# Reviewing a minibinder against the transcriptional repressor DicA

The binder covers two patches of DicA, a transcriptional repressor from Eubacteriales. One is a helix near the N-terminus, where nonpolar side chains sit among charged ones. The other is a helix near the C-terminus, together with the loop before it.

Target sequence: MLDLYKNIKERRLALKMSQDTLAELTGYKDRSSIAKIEKGDVDISESKIRDFAKALKTTPQELMGWDEPEKPTTIAAHFDGDEYTPEELDEIKAFAEFVKSKRK

Starting binder, 64 residues: SGRLERLQRRLRRLTRIFDTLMAIIRNLKRAGADPAKISEYIDLASEAFDEILETEKAIRREMQ

Folding the sequences together gives this model.
Amino acid sequence: MLDLYKNIKERRLALKMSQDTLAELTGYKDRSSIAKIEKGDVDISESKIRDFAKALKTTPQELMGWDEPEKPTTIAAHFDGDEYTPEELDEIKAFAEFVKSKRK
Amino acid sequence: SGRLERLQRRLRRLTRIFDTLMAIIRNLKRAGADPAKISEYIDLASEAFDEILETEKAIRREMQ
């Protein structure tokens, strides 16, 4: 269960899906419910885990992190994220600073 | 058209940021990186995605 909620969030983002859409697909009232779940503030039942897996086009095992990728190191961790241009990384740093300032 | 152009530039920038963050997350997961580090990038990607949705709404309003 350790990564369940982060996996839900990551998978939703990978599908470019809004929290409102995910709420609709899983029977939750609105995106604030999804936000709490993705933060780990609210537990979800096993039946709900299956609803999320269906909505996110994956399996409960993958969401729970039990379905360890058959080839988790096929890419061999080359570059550790070094494939990005310096300009792209500078944009990320600037955005991170913006997000930090917005929090306070 | 000036405001619309600024919004479209913002959308392009946010999209680059989001796509780069998602690629970083994928590479870190495949490398077996620290989950806390991966989580930091997931949270940043979520912020960028929310900004994209807000910017798209603003563009739609401007075009009406």
């Amino acid at each position: 269960m350790l990564d369940l909620y982060k996996n839900i969030k990551e998978r939703r983002l990978a599908l470019k899906m809004s929290q409102d859409t995910l709420a609709e697909l899983t029977g939750y009232k609105d995106r604030s419910s999804i936000a709490k779940i993705e933060k780990g503030d609210v537990d979800i039942s096993e039946s709900k885990i299956r609803d999320f897996a269906k909505a996110l086009k994956t399996t409960p095992q993958e969401l729970m992190g039990w379905d360890e990728p058959e080839k988790p190191t096929t890419i061999a961790a080359h570059f550790d994220g070094d494939e990005y241009t310096p300009e792209e990384l500078d944009e990320i740093k600037a955005f991170a600073e913006f997000v930090k300032s917005k929090r306070k | 058209s000036g405001r619309l152009e600024r919004l479209q530039r913002r959308l392009r920038r946010l999209t680059r940021i989001f796509d780069t963050l998602m690629a970083i997350i994928r590479n870190l997961k495949r490398a077996g990186a620290d989950p806390a580090k991966i989580s930091e990038y997931i949270d940043l990607a979520s912020e960028a995605f929310d900004e994209i949705l807000e910017t798209e709404k603003a563009i739609r309003r401007e075009m009406q």

The binder's first helix touches target L13 and A14 in one patch and Y84, I92 and F95 in the other. Its second helix also spans both, meeting target K6, K9, F95 and V99. All structures and effects on binding described here come from computation, not experiment. Every mutation is in the binder, and each variant is built from the best design so far.

## 1. T20L

Binder T20, in the first helix, rests against target Y84 and I92. Changing it to leucine makes the binder far stickier in the prediction, and the mutation is carried forward. L20 keeps both neighbors and reaches target E88, while binder L28, P35 and I38 gain contacts with target F79, M1 and L2, respectively. A longer, nonpolar side chain probably fills this site better and helps seat the whole binder.

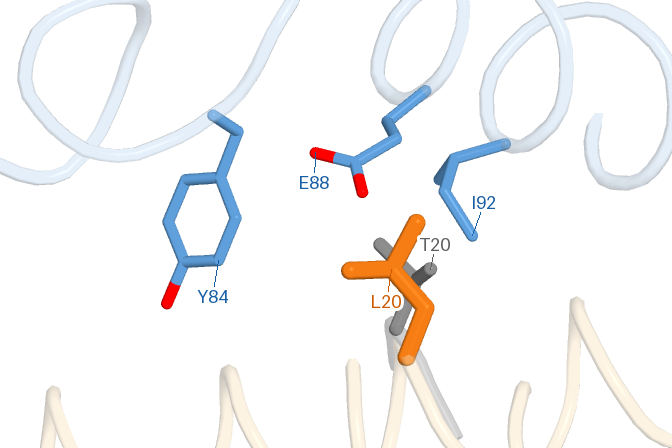
T20L beside target Y84, E88 and I92, with the old side chain gray, the new one orange and target residues blue. Only one of the repeated predictions is pictured each time, with dashes for its possible hydrogen bonds; the text goes by what most predictions agree on, which may be fewer bonds.

## 2. S46G

Binder S46, in the second helix, lies against target L13. The glycine variant behaves as an improved binder in the model and becomes the best design so far. G46 only grazes target K9 and L13, and binder S39 loses its hydrogen bond to target K6. Fewer contacts do not explain a gain, though removing the side chain may relieve crowding.

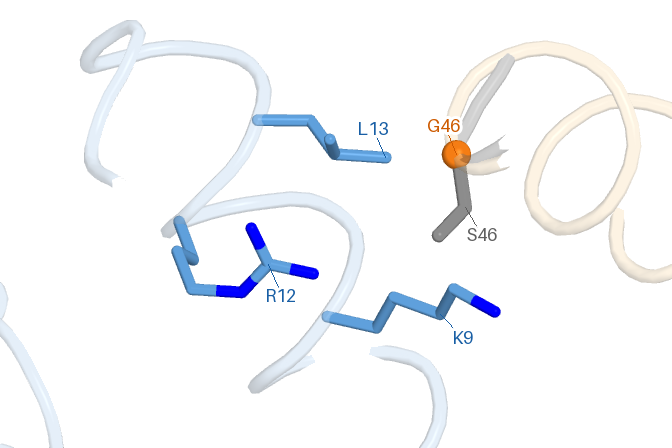
S46G with target K9, R12 and L13.

## 3. F49Y

Binder F49, in the second helix, touches target L13, K16 and M17. With tyrosine here, predicted binding is on par with the best design so far, so the mutation is not kept. Y49 retains those contacts and adds a hydrogen bond to the backbone of target K16, while binder E47 gains a salt bridge to target K102. These additions bring no clear benefit in this variant.

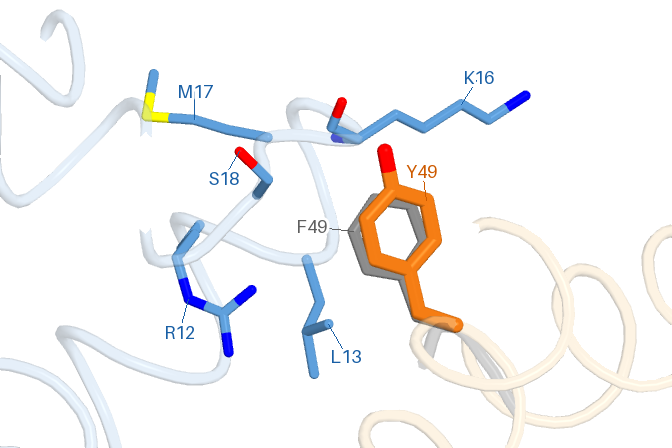
F49Y with target L13, K16 and M17.

## 4. L20I, L28I and A31E

All three mutations fall in the first helix, where L20 meets target Y84, E88 and I92, L28 meets target F79, and A31 brushes target I75. Set against the best design so far, the variant is predicted to be far inferior and is dropped. I20 keeps the same partners, but I28 and E31 make no lasting contact, and binder L44 loses target F95. Lost nonpolar packing may outweigh small gains elsewhere, but no single mutation can be blamed.

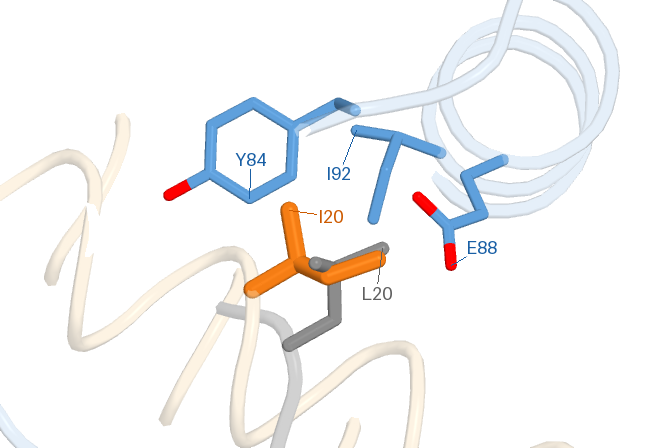
L20I with target Y84, E88 and I92.

## 5. Q8R

Binder Q8, early in the first helix, has no consistent contact with the target. The arginine variant is predicted to be neither stronger nor weaker and is set aside. R8 also stays clear of the target, which probably leaves its charge with little to act on.

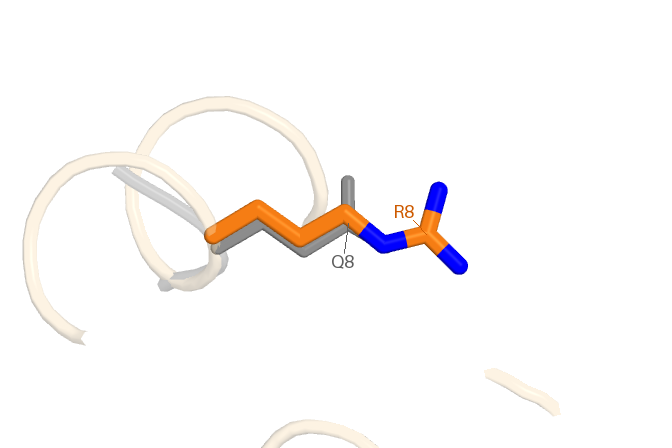
Q8R, with no target residue close enough to be drawn.

## 6. A23S, E40M and F49Y

Binder A23, in the first helix, lightly touches target Y84. In the second helix, E40 has no regular partner and F49 meets target L13, K16 and M17. Together the mutations make the binder stickier in the model, and all three are carried forward.

S23 hydrogen-bonds to target Y84, binder I24 gains a backbone hydrogen bond to the same residue, and Y49 bonds to the backbone of target K16. M40 remains off the interface. Since F49Y alone made no clear difference, the gain appears to need one or both of the other mutations.

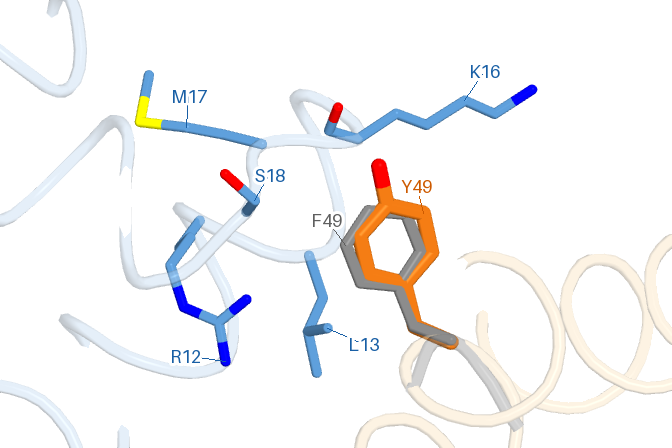
F49Y with target R12, L13, K16, M17 and S18.

## 7. F18L, R30Q and L44V

In the first helix, F18 leans on target L13 and K16, while R30 has no settled contact. L44, in the second, meets target F95, A96 and V99. The variant behaves as a severely compromised binder in the model and is discarded. No reliable bound arrangement emerges, so new contacts cannot be read. Shrinking a nonpolar side chain on each patch is a plausible cause, though the three effects cannot be separated.

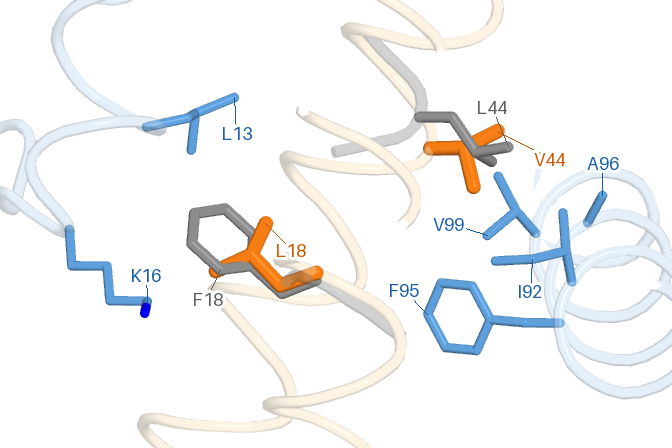
L44V and F18L with target L13, K16, F95, A96 and V99.

## 8. N27H, G32Q and L44I

Binder N27, in the first helix, touches target F79 and hydrogen-bonds to target E83 and Y84. Binder G32 sits free in the loop, and L44 meets target F95, A96 and V99. Predicted binding is weaker than that of the best design so far, which stays in place.

H27 touches target F79 and Y84 without either hydrogen bond, Q32 reaches target P72, and I44 loses target V99. Binder L28 and E47 also leave target F79 and F95, respectively. Either the polar or the nonpolar losses could be responsible.

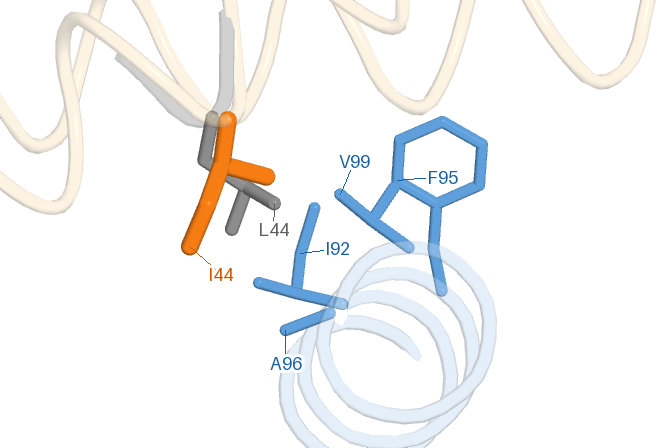
L44I with target I92, F95, A96 and V99.

## 9. Y49F

Binder Y49 lies against target L13, K16 and M17 and bonds to the K16 backbone. Restoring phenylalanine gives far inferior predicted binding, so tyrosine stays. The ring keeps its neighbors, but the hydrogen bond disappears, as does the contact between binder P35 and target M1. The hydroxyl seems to matter once S23 and M40 are present, although it made little difference in variant 3. The contacts do not explain this dependence.

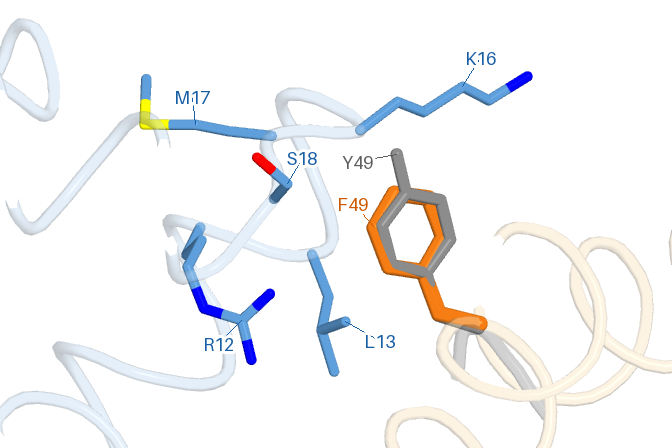
Y49F with target L13, K16 and M17.

## 10. Y49T

Threonine replaces the same tyrosine, which meets target L13, K16 and M17. The variant is predicted to be much the weaker binder and is dropped. The model cannot place it on the target with confidence. Threonine has a hydroxyl, but is probably too short to reach the target backbone or cover the surface that the ring does.

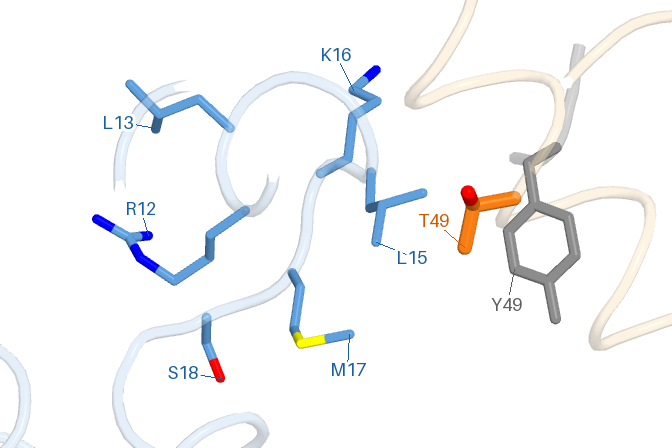
Y49T with target L13, K16 and M17.

## 11. L53E

Binder L53, late in the second helix, touches target S18. Glutamate leaves the binder no more or less sticky in the prediction and is not adopted. E53 forms a salt bridge with target R31, while binder N27 loses its hydrogen bond to target E83. The changes may cancel, or an exposed salt bridge may simply add little.

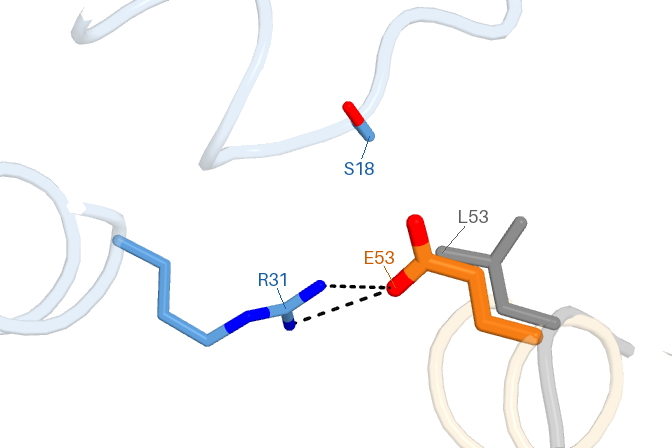
L53E with target S18 and R31.

## 12. A45N

Binder A45, in the second helix, just reaches target L13. The asparagine variant behaves as a poorer binder in the model, so alanine stays. N45 makes the same faint contact, which leaves the drop unexplained. A larger polar group may be awkward beside the target leucine, and asparagine also favors a helix less than alanine does.

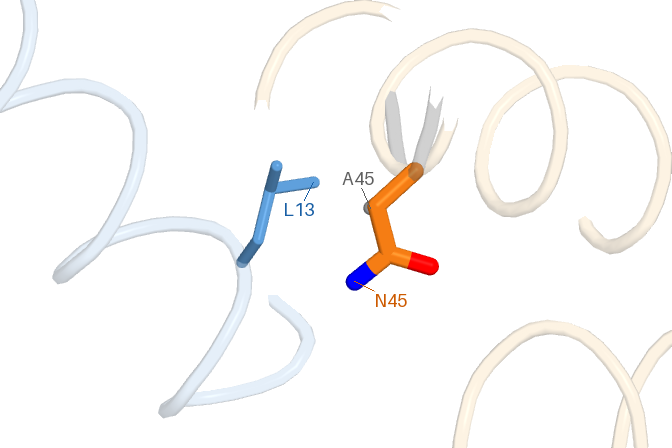
A45N with target L13.

## 13. L28M

Binder L28 rests on target F79. With methionine, computed binding is level with the best design so far, and leucine is retained. M28 touches the same ring, suggesting that either nonpolar side chain can cover it.

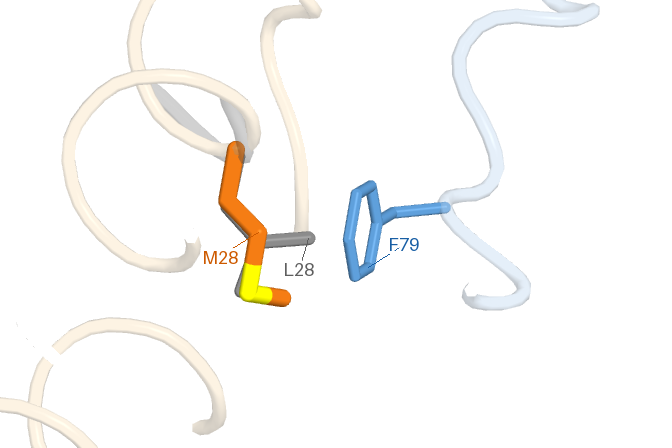
L28M with target F79.

## 14. L20H

Binder L20 sits among target Y84, E88 and I92. The histidine variant's predicted binding is far inferior, and it is discarded. H20 touches only target E88, and the binder settles in a different position. Binder S23 and N27 lose hydrogen bonds to target Y84 and E83, respectively, and binder L28 leaves target F79. A polar ring probably fits poorly where leucine anchors this part of the helix.

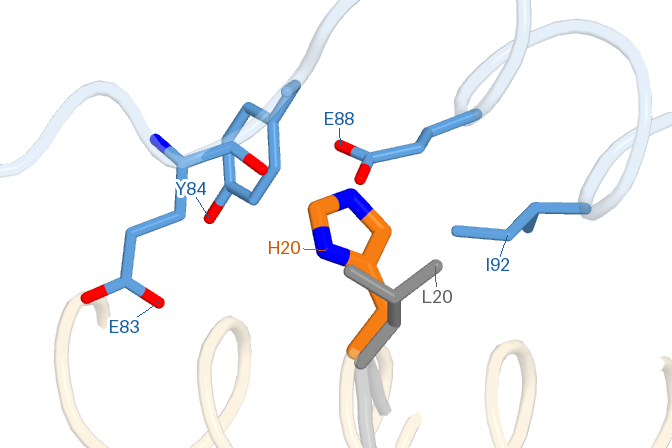
L20H with target E83, Y84, E88 and I92.

## 15. R30Y

Binder R30, near the end of the first helix, has no persistent target partner. The tyrosine variant is predicted to be neither stronger nor weaker and is not kept. Y30 reaches target A77, but this peripheral contact is probably too small to matter.

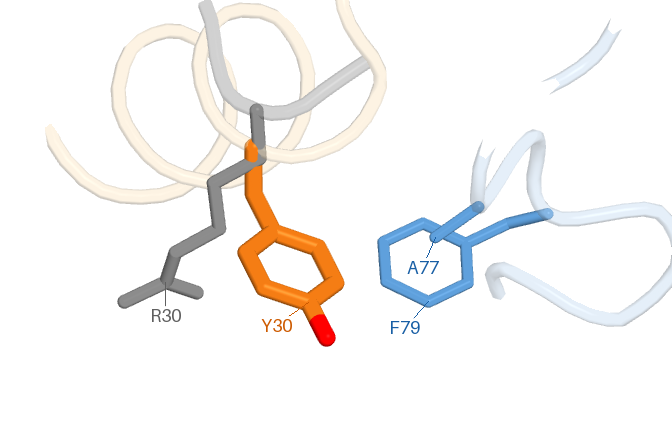
R30Y with target A77 and F79.

## 16. E51L

Binder E51, in the second helix, touches target F95 and F98 and forms a salt bridge with target K102. Leucine leaves modelled stickiness about the same, and glutamate stays. Of those partners, L51 keeps only F95, a contact that binder L14 now loses. The salt bridge appears dispensable, perhaps because a nonpolar group beside the ring compensates.

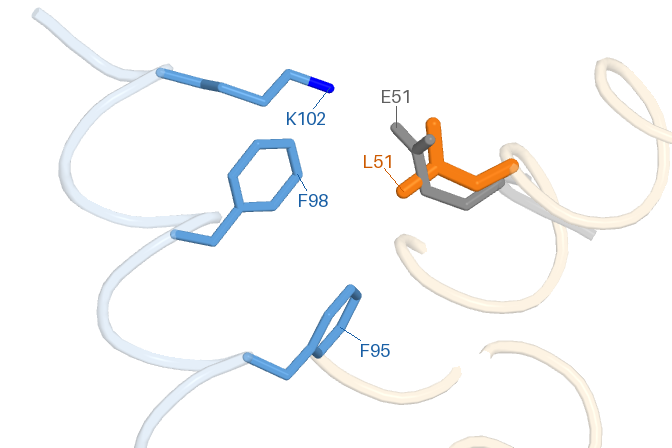
E51L with target F95, F98 and K102.

## 17. R16Q, I38L and A48T

Binder R16, in the first helix, forms a salt bridge with target E91. In the second helix, I38 touches target L2 and A48 touches target F95. The variant behaves as a far poorer binder in the model and is dropped. Its placement is too uncertain to assign contacts. Losing the charge pair, reshaping the contact with target L2 or crowding target F95 could each contribute.

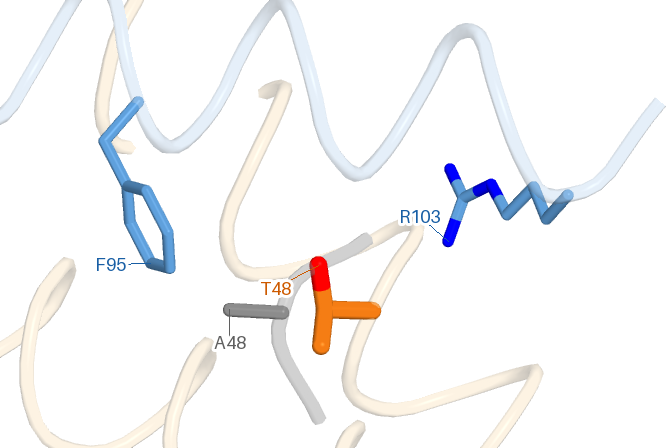
A48T with target F95 and R103.

## The resulting design

The best design overall is variant 6, which carries T20L, A23S, E40M, S46G and F49Y. It is predicted to bind far better than the starting binder, with a confidently modelled interface.

Final sequence: SGRLERLQRRLRRLTRIFDLLMSIIRNLKRAGADPAKISMYIDLAGEAYDEILETEKAIRREMQ

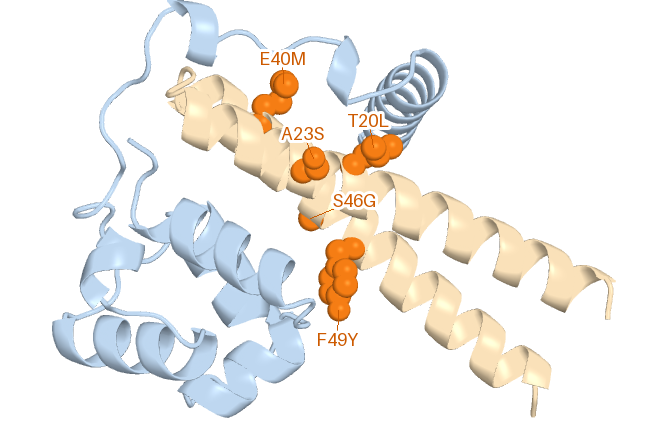
The final complex, with the target pale blue, the binder pale orange and side chains that differ from the start shown as orange spheres.

## What DicA wants from a binder

On the C-terminal patch, the predictions favor leucine at binder position 20, against target Y84 and I92, over threonine or histidine. Nearby, the favored design hydrogen-bonds to target Y84 through S23 and N27, and covers target F79 with leucine at 28, where methionine does about as well.

On the N-terminal patch, they favor small residues beside target L13: glycine over serine at binder position 46, and alanine over asparagine at 45. With S23 and M40 present, position 49 calls for tyrosine, supplying both a ring and a hydrogen bond to the target K16 backbone.

Binder R16, F18, N27, I38, L44 and A48 are prudent to keep, although they were changed only in groups, so their individual importance is uncertain. The mutations at binder positions 8, 30, 51 and 53 make little predicted difference, even when they add a contact. Above all, the predictions argue against a polar residue at 20 and against giving up the tyrosine at 49.